Reading a Designed Interface: A Minibinder Against a DUF6935 Domain

The target is a DUF6935 domain-containing protein from Eubacteriales, and the sequence used here may be one domain of it. DUF stands for "domain of unknown function".

Target sequence: MTITFDKLPANLEELKAMPQASLNEPEYTAALFLAVMMHYPVNKEETYEMLEFLKGPYGLSTFEKQFLADRMADGQEYVVRSFFNGTSPENDYTPSMPYTVETERGFDQVIDGRMKIFISSSGADSKRHILLRHKPSTNQWFIEDQMLLAMIRAPKSSDPWA

The site combines a greasy center with charged edges. Target helices supply Thr62, Phe63, Gln66, Phe67, Asp70 and Arg71. Strands supply Lys116, Arg128, His129, Glu144 and Asp145. Loops add Ser61, Ala124, Asp125, Ser126, Lys127, Met147, Ala150 and Met151.

The binder is a 74-residue minibinder that meets the target with its first two helices.

Starting binder sequence: VSDFDDDDDDDEDLREWLRQLRRYYREYKEALDDDEVSREDVEAALHYLRWAMQKLAENFGLSEDELIAFLRRR

In the starting model, binder residues Trp17, Gln20 and Tyr24 on helix 1 lie against target Phe63, while Arg23 pairs with the acidic Glu144 and Asp145. On helix 2, Glu40 forms a salt bridge with target Arg128, Tyr48 and Trp51 cover the greasy center, and Lys55 pairs with Asp70.

Every structure and every outcome below is a computer prediction; nothing here has been tested at the bench. Each step applies its substitutions to the running best, the strongest predicted design so far. Try to guess each outcome from the chemistry before reading on.

1. The first step makes three substitutions in the binder: tryptophan 17 to tyrosine, tryptophan 51 to tyrosine, and arginine 72 to glutamate. Trp17 rests on target Phe63 and Gln66. Trp51 sits among Phe63, Gln66, Phe67 and Asp70, with a hydrogen bond to Asp70. Arg72, on helix 3, has no lasting contact with the target. Predicted affinity rises, and this design becomes the running best. Tyr17 now touches Thr62 and Phe63 and hydrogen-bonds to Gln66. Tyr51 keeps Phe63, Phe67 and Asp70 and adds hydrogen bonds to the backbone of Gln66 and Phe67. A likely reason is that tyrosine stays aromatic while bringing a hydroxyl group to a partly polar surface, though the three changes are not separated.

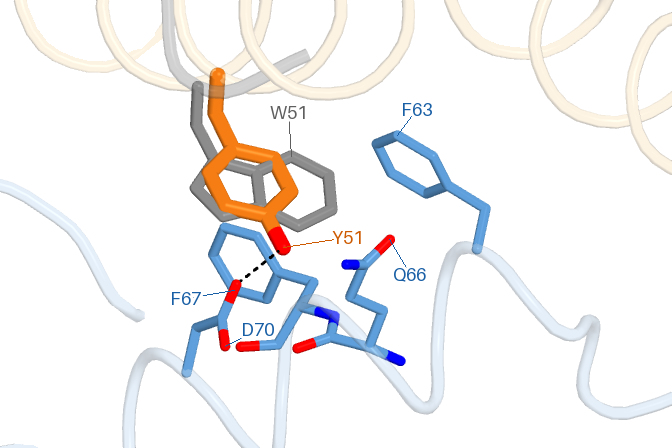
Close-up of tryptophan 51 to tyrosine, with the old side chain in gray, the new one in orange, and target residues Phe63, Gln66, Phe67 and Asp70 in blue. Each close-up shows one of several predicted models, with close polar atoms joined by dashes; the text follows the consensus of the predictions, so the two can differ.

2. Next come glutamate 40 to tyrosine and asparagine 59 to histidine, both on helix 2. Glu40 forms a salt bridge with target Arg128 and hydrogen bonds with Ser126 and the backbone of Asp125 and Ser126, despite the like charge of Asp125 nearby. Asn59 hydrogen-bonds to Gln66. The pair underperforms badly in silico, so the running best stays. The model offers no placement reliable enough to read new contacts from. Tyrosine carries no negative charge to pair with Arg128, which may be part of the problem.

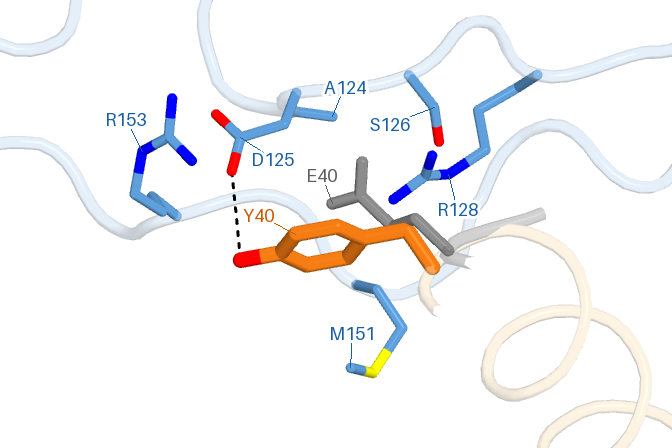
Close-up of glutamate 40 to tyrosine, near target residues Ala124, Asp125, Ser126, Arg128, Met151 and Arg153.

3. This step combines glutamate 16 to lysine, aspartate 41 to serine, and glutamate 43 to lysine. Glu16 touches target Ser61 and hydrogen-bonds to the backbone of Thr62; Asp41 hydrogen-bonds to His129; Glu43 rests on Met151. The result is a large predicted loss, and the running best is unchanged. Lys16 has no stable partner, Ser41 only grazes Ser126, Lys127 and Arg128, and Lys43 has slight contact with Met151. Elsewhere, Tyr17 loses its hydrogen bond to Gln66, Tyr51 loses the one to the Phe67 backbone, and Lys55 no longer packs against Gln66. Serine is smaller than aspartate and uncharged, which probably weakens its hold on this basic patch.

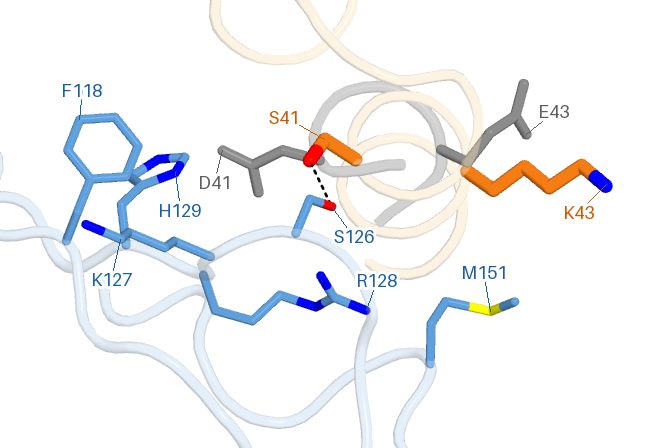
Close-up of aspartate 41 to serine and glutamate 43 to lysine, near target residues Phe118, Ser126, Lys127, Arg128, His129 and Met151.

4. Two substitutions on helix 2 follow: glutamate 40 to glutamine and lysine 55 to arginine. Glu40 still has its salt bridge to target Arg128 and its hydrogen bonds around Ser126. Lys55 packs on Gln66 and pairs with Asp70. By the model, the new design is far less likely to bind, and it is set aside. Its interface is too uncertain to describe. Glutamine is close to glutamate in size but neutral, so the missing charge opposite Arg128 is a reasonable suspect. Arginine keeps lysine's charge, and its share of the loss cannot be told.

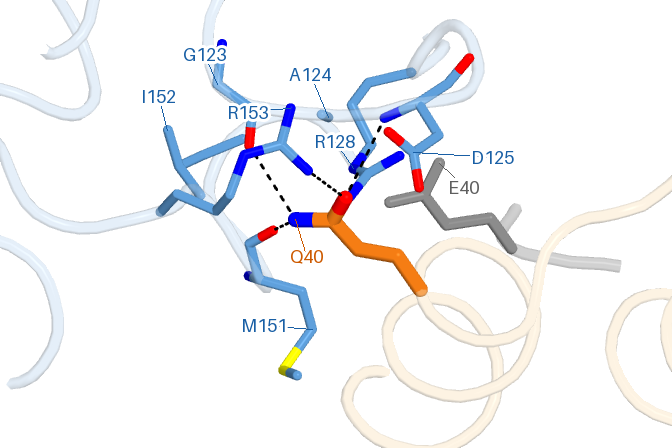
Close-up of glutamate 40 to glutamine, near target residues Gly123, Ala124, Asp125, Arg128, Met151, Ile152 and Arg153.

5. Here glutamate 40 becomes methionine and tyrosine 48 becomes arginine. Glu40 has the contacts just described. Tyr48 lies against target Phe67, Gln146, Met147, Leu149 and Ala150, with hydrogen bonds to Gln146 and to the backbone of Leu148 and Leu149. Predicted affinity falls steeply, leaving the running best in place. No trustworthy pose emerges for either new side chain. Arginine is charged and not aromatic, probably a poor match for a surface built around Phe67 and Met147, but the change at position 40 could matter as much.

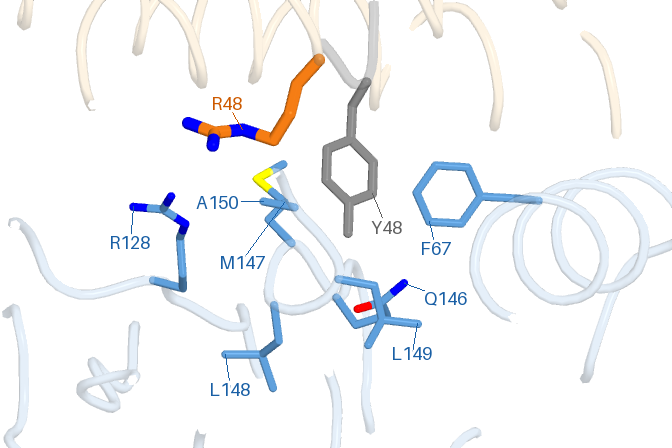
Close-up of tyrosine 48 to arginine, near target residues Phe67, Arg128, Gln146, Met147, Leu148, Leu149 and Ala150.

6. Three substitutions go in together: glutamine 20 to phenylalanine, tyrosine 48 to histidine, and asparagine 59 to arginine. Gln20 touches target Phe63 and hydrogen-bonds to Asp145, Tyr48 covers the Phe67 and Met147 region, and Asn59 hydrogen-bonds to Gln66. Predicted affinity holds about level, so the running best is kept. Phe20 packs on Phe63 and Glu64. His48 retains Phe67, Met147 and Ala150 but drops its hydrogen bonds, and Arg59 has only a slight touch on Thr62. Asp13 now packs on Thr62, while Tyr17 loses its hydrogen bond to Gln66 and Glu40 its packing on Arg128. Phenylalanine's added greasy contact may offset some of the lost polar ones.

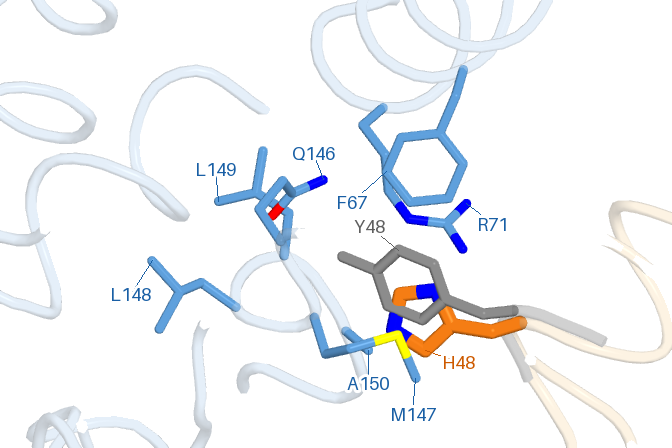
Close-up of tyrosine 48 to histidine, near target residues Phe67, Arg71, Gln146, Met147, Leu148, Leu149 and Ala150.

7. Tyrosine 48 to histidine appears again, now with glutamate 16 to glutamine. Glu16 rests on target Ser61 and hydrogen-bonds to the Thr62 backbone; Tyr48 has its broad contacts from Phe67 to Ala150. This design outperforms the running best in silico and replaces it. Gln16 keeps both of the old contacts. His48 keeps Phe67, Met147 and Ala150 but gives up Gln146, Leu148 and Leu149. The listed contacts therefore do not explain the gain, and the two changes cannot be credited separately.

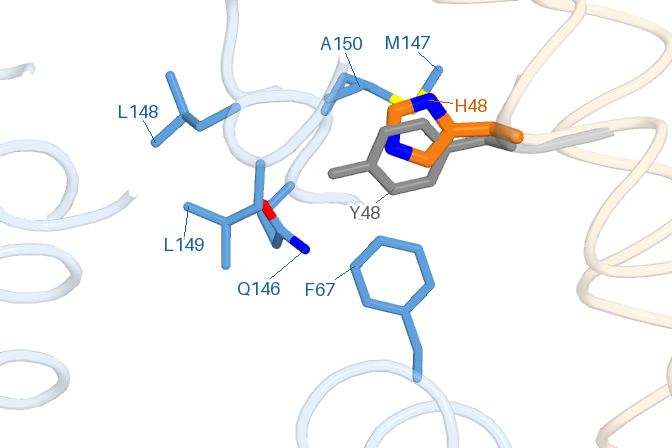
Close-up of tyrosine 48 to histidine, near target residues Phe67, Gln146, Met147, Leu148, Leu149 and Ala150.

8. The substitutions are aspartate 13 to leucine, tyrosine 17 to phenylalanine, and arginine 74 to glutamine. Asp13 packs on target Thr62 and hydrogen-bonds to it; Tyr17 touches Thr62 and Phe63 and hydrogen-bonds to Gln66; Arg74 has no lasting contact. The trio is predicted to bind more weakly, and the running best stands. Leu13 and Phe17 keep their packing but lose those hydrogen bonds, and Gln74 remains without a partner. Gln16 gains a hydrogen bond to the Phe63 backbone and Asp41 one to His129, while Lys55 stops packing on Gln66. Leucine has no polar group to offer Thr62, which may contribute.

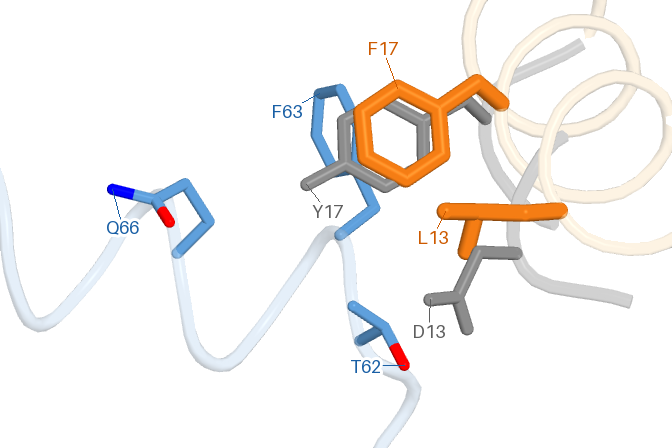
Close-up of tyrosine 17 to phenylalanine and aspartate 13 to leucine, near target residues Thr62, Phe63 and Gln66.

9. This step takes glutamine 16 to proline, tyrosine 24 to glutamate, and glutamate 43 to glutamine. Gln16 holds target Ser61 and the Thr62 backbone, Tyr24 packs on Phe63 and Met147, and Glu43 packs on Met151. There is a large predicted loss, and nothing is carried forward. The computed pose is too unsure to give new contacts. Glutamate 24 would swap an aromatic ring for a negative charge beside two greasy residues, a plausible cause, though not an isolated one.

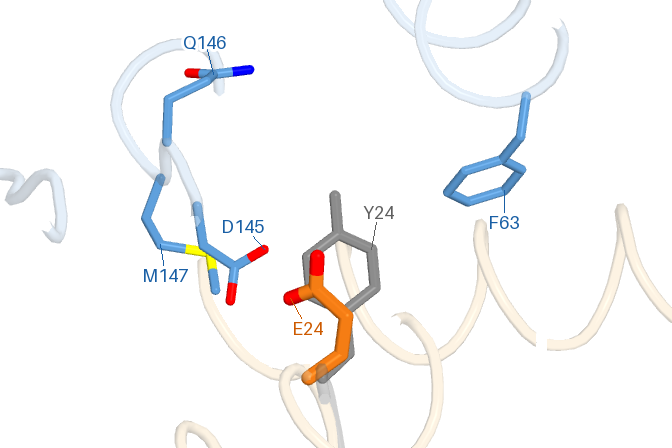
Close-up of tyrosine 24 to glutamate, near target residues Phe63, Asp145, Gln146 and Met147.

10. Now arginine 23 becomes glutamate and glutamate 40 becomes isoleucine. Arg23 pairs with target Asp145. Glu40 pairs with Arg128 and hydrogen-bonds to Ser126 and to the backbone of Asp125 and Ser126. The variant is predicted to bind much more weakly, and the running best remains. The binder moves on the target: Ile40 packs on Met151, Ile152 and Arg153, and Glu23 finds no stable contact. Ser38 gains a hydrogen bond to Asp125, and Asp41 packs against that residue despite their like charges. Contacts with Thr62 from Asp13, Gln16 and Tyr17 disappear. Both substitutions remove a charge that had an opposite partner, a likely source of the trouble.

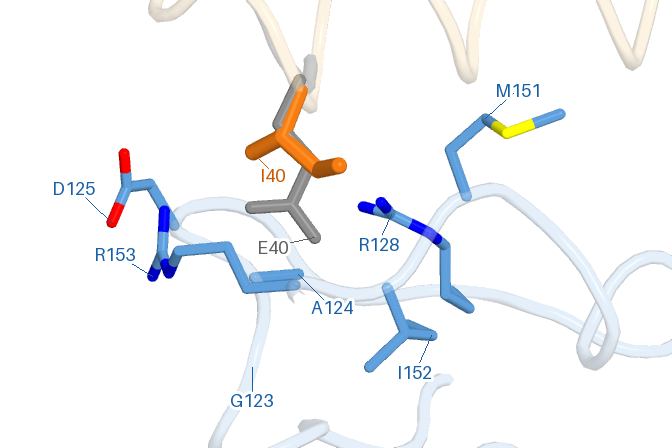
Close-up of glutamate 40 to isoleucine, with the old binder laid onto the new pose, near target residues Gly123, Ala124, Asp125, Arg128, Met151, Ile152 and Arg153.

11. Three more substitutions are tried: aspartate 13 to glutamate, glutamate 27 to methionine, and alanine 52 to aspartate. Asp13 hydrogen-bonds to target Thr62. Glu27 pairs with Lys116, hydrogen-bonds to His129 and packs on Met147. Ala52 sits against Phe63. In silico the trio underperforms by a wide margin, so the running best is retained. None of the new side chains settles into a position worth interpreting. Aspartate 52 would put a charge against greasy Phe63, which probably does not help.

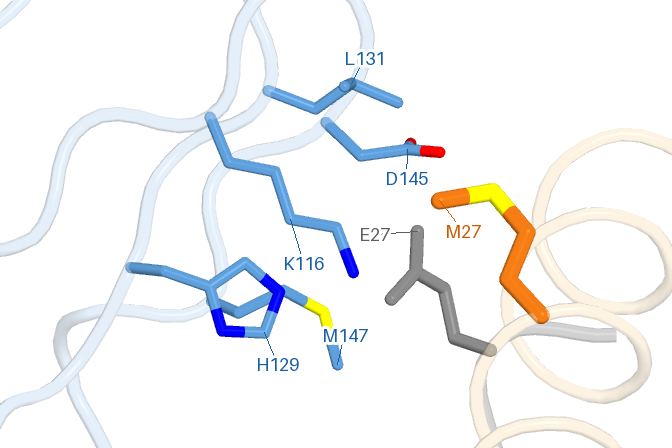
Close-up of glutamate 27 to methionine, with the variant laid onto the earlier design's pose, near target residues Lys116, His129, Leu131, Asp145 and Met147.

12. Position 27 changes again, glutamate to valine, alongside alanine 45 to glutamate and lysine 55 to glutamine. Glu27 pairs with target Lys116, Ala45 has only marginal contact with Met147, and Lys55 pairs with Asp70. Predicted affinity drops heavily, and the design is not adopted. The model gives no dependable view of the new contacts. Valine and glutamine are both neutral, so the salt bridges to Lys116 and Asp70 could not form, a likely part of the loss.

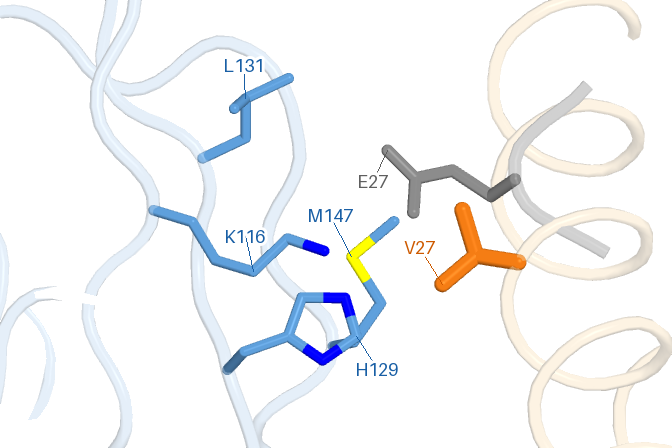
Close-up of glutamate 27 to valine, near target residues Lys116, His129, Leu131 and Met147.

13. Tyrosine 17 to alanine is paired with lysine 55 to arginine. Tyr17 packs on target Thr62 and Phe63 and hydrogen-bonds to Gln66; Lys55 packs on Gln66 and pairs with Asp70. The model rates this pair as much less likely to bind, and the running best is untouched. Again, the predicted interface is not firm enough to read. Alanine is small and has no ring to cover Phe63, which may explain some of the drop.

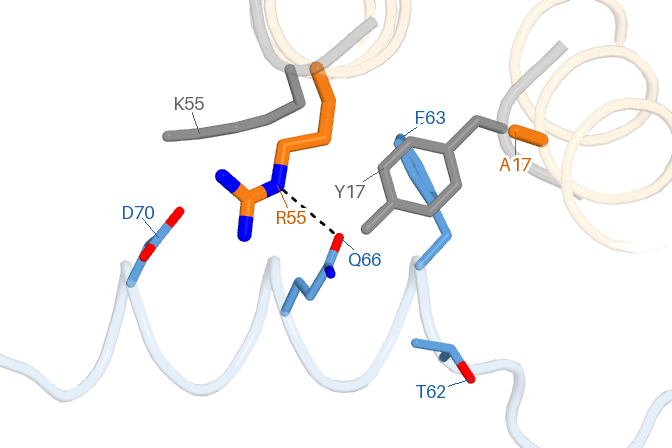
Close-up of lysine 55 to arginine and tyrosine 17 to alanine, near target residues Thr62, Phe63, Gln66 and Asp70.

14. The substitutions are glutamine 16 to glutamate, aspartate 41 to proline, and alanine 52 to glycine. Gln16 touches target Ser61 and the Thr62 backbone, Asp41 pairs with Arg128, and Ala52 packs on Phe63. A steep predicted loss follows, and the running best holds its place. Where the altered residues end up is left unresolved. Proline has no charge to offer Arg128, one probable factor among the three changes.

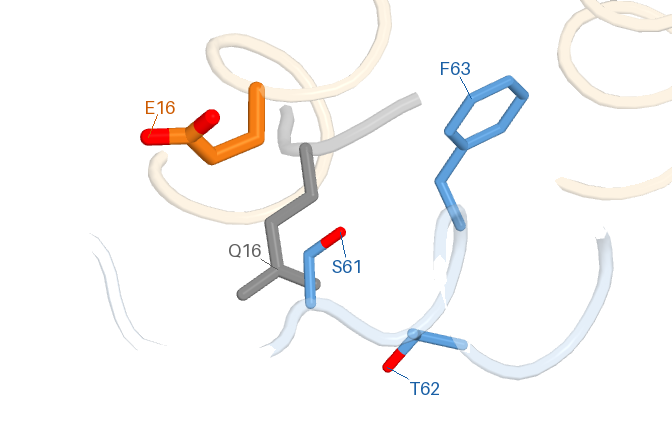
Close-up of glutamine 16 to glutamate, near target residues Ser61, Thr62 and Phe63.

15. Glutamine 16 to glutamate returns, this time with alanine 44 to valine. Gln16 has the same contacts as before, and Ala44 packs on target Arg128. The pair is predicted to bind more tightly, and it becomes the running best. Glu16 keeps the hydrogen bond to the Thr62 backbone but no longer rests on Ser61. Val44 holds Arg128 and also reaches Met151, while Arg23 loses its salt bridge with Asp145. Valine's larger greasy side chain probably helps at Met151. Glutamate 16 evidently does not rule out a strong prediction, so it is unlikely to account for the previous step's loss by itself.

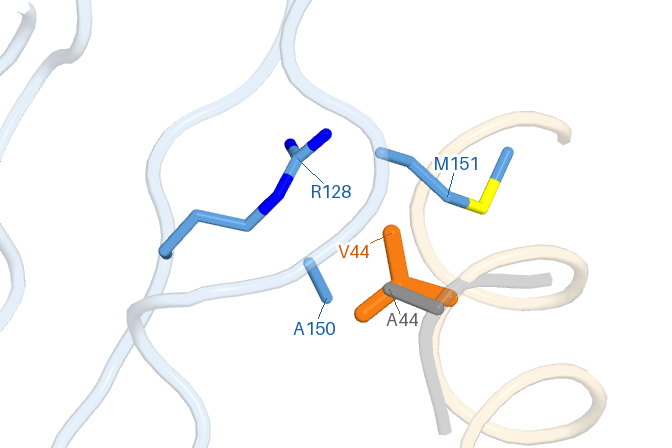
Close-up of alanine 44 to valine, near target residues Arg128, Ala150 and Met151.

16. Aspartate 13 to leucine, glutamine 20 to phenylalanine, and asparagine 59 to arginine are combined. Asp13 hydrogen-bonds to target Thr62, Gln20 touches Phe63 and hydrogen-bonds to Asp145, and Asn59 hydrogen-bonds to Gln66. The outcome is a severe predicted loss, and the running best is kept. No new contact can be assigned with confidence. Phe20 and Arg59 were together in step 6 without a clear penalty, so suspicion leans toward leucine 13, which cannot replace aspartate's polar contact; the background differs, however.

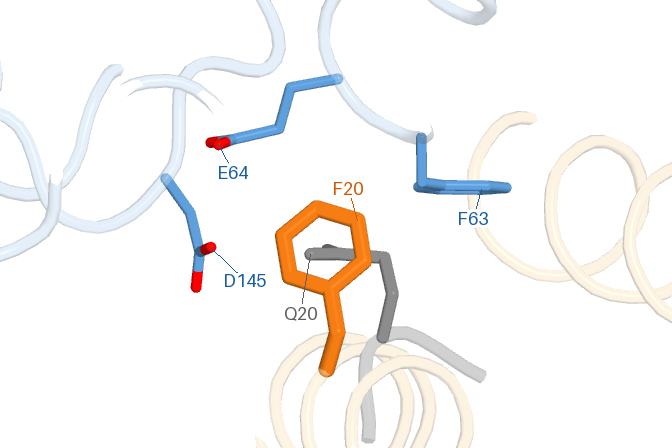
Close-up of glutamine 20 to phenylalanine, near target residues Phe63, Glu64 and Asp145.

17. Tyrosine 17 to phenylalanine is joined by histidine 47 to phenylalanine. Tyr17 packs on target Thr62 and Phe63 and hydrogen-bonds to Gln66; His47 hydrogen-bonds to Arg71 and packs on Met151. Predicted affinity barely moves, and the running best is not replaced. Phe17 packs on Thr62, Phe63 and Gln66, and Phe47 spreads over Phe67, Arg71, Ala150 and Met151. Wider greasy contact probably makes up for the lost hydrogen bonds.

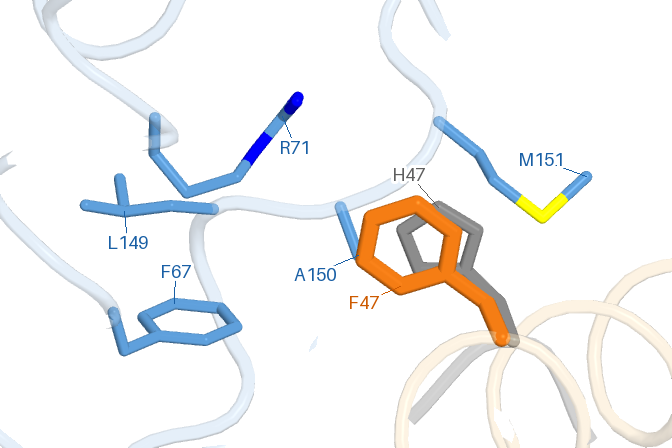
Close-up of histidine 47 to phenylalanine, near target residues Phe67, Arg71, Leu149, Ala150 and Met151.

The overall best is therefore the design from step 15. It differs from the start by tyrosine at 17 and 51, valine at 44, histidine at 48 and glutamate at 72, and its predicted gain over the start is large. Position 16 went to glutamine and came back to glutamate.

Final binder sequence: VSDFDDDDDDDEDLREYLRQLRRYYREYKEALDDDEVSREDVEVALHHLRYAMQKLAENFGLSEDELIAFLERR

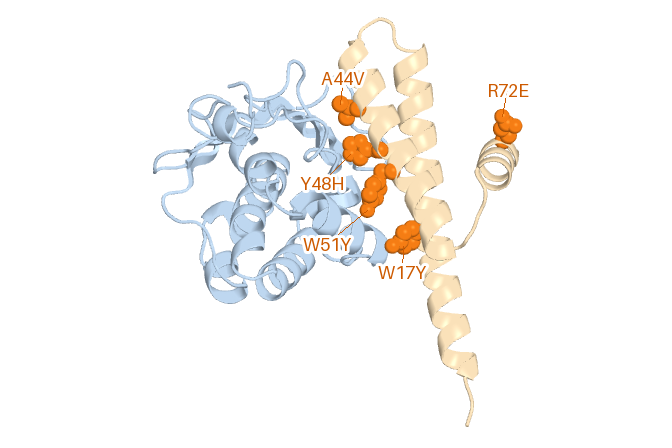
The whole final complex, with the target in pale blue, the binder in pale orange, and the side chains that differ from the start as orange spheres.

What does this target want from a binder? The predictions favor aromatic side chains over the greasy center around target Phe63, Phe67 and Met147. Binder position 17 does well as tyrosine and seems to accept phenylalanine, while alanine there came with a large loss. Tyrosine suits position 51, where it also reaches polar groups. Position 24 is best left as tyrosine, and histidine looks favorable at 48. Position 47 accepts either histidine or phenylalanine. Valine at 44 is a promising way to reach Met151.

Around that center, the predictions favor charges that oppose the target's own. An acid at position 40 faces Arg128, and every neutral replacement tried there came with a large loss. An acid at 27 faces Lys116, and lysine at 55 faces Asp70; even arginine at 55 appeared only in designs that fared badly. Aspartate at 13, beside Thr62, also looks worth keeping.

The predictions advise against removing these charges, placing an acid at 24 or 52 beside Phe63, or putting proline at 16 or 41. Much of this advice carries doubt, because every step changed more than one residue. Testing the substitutions at 40, 55 and 13 one at a time would show which of them truly matter to the model.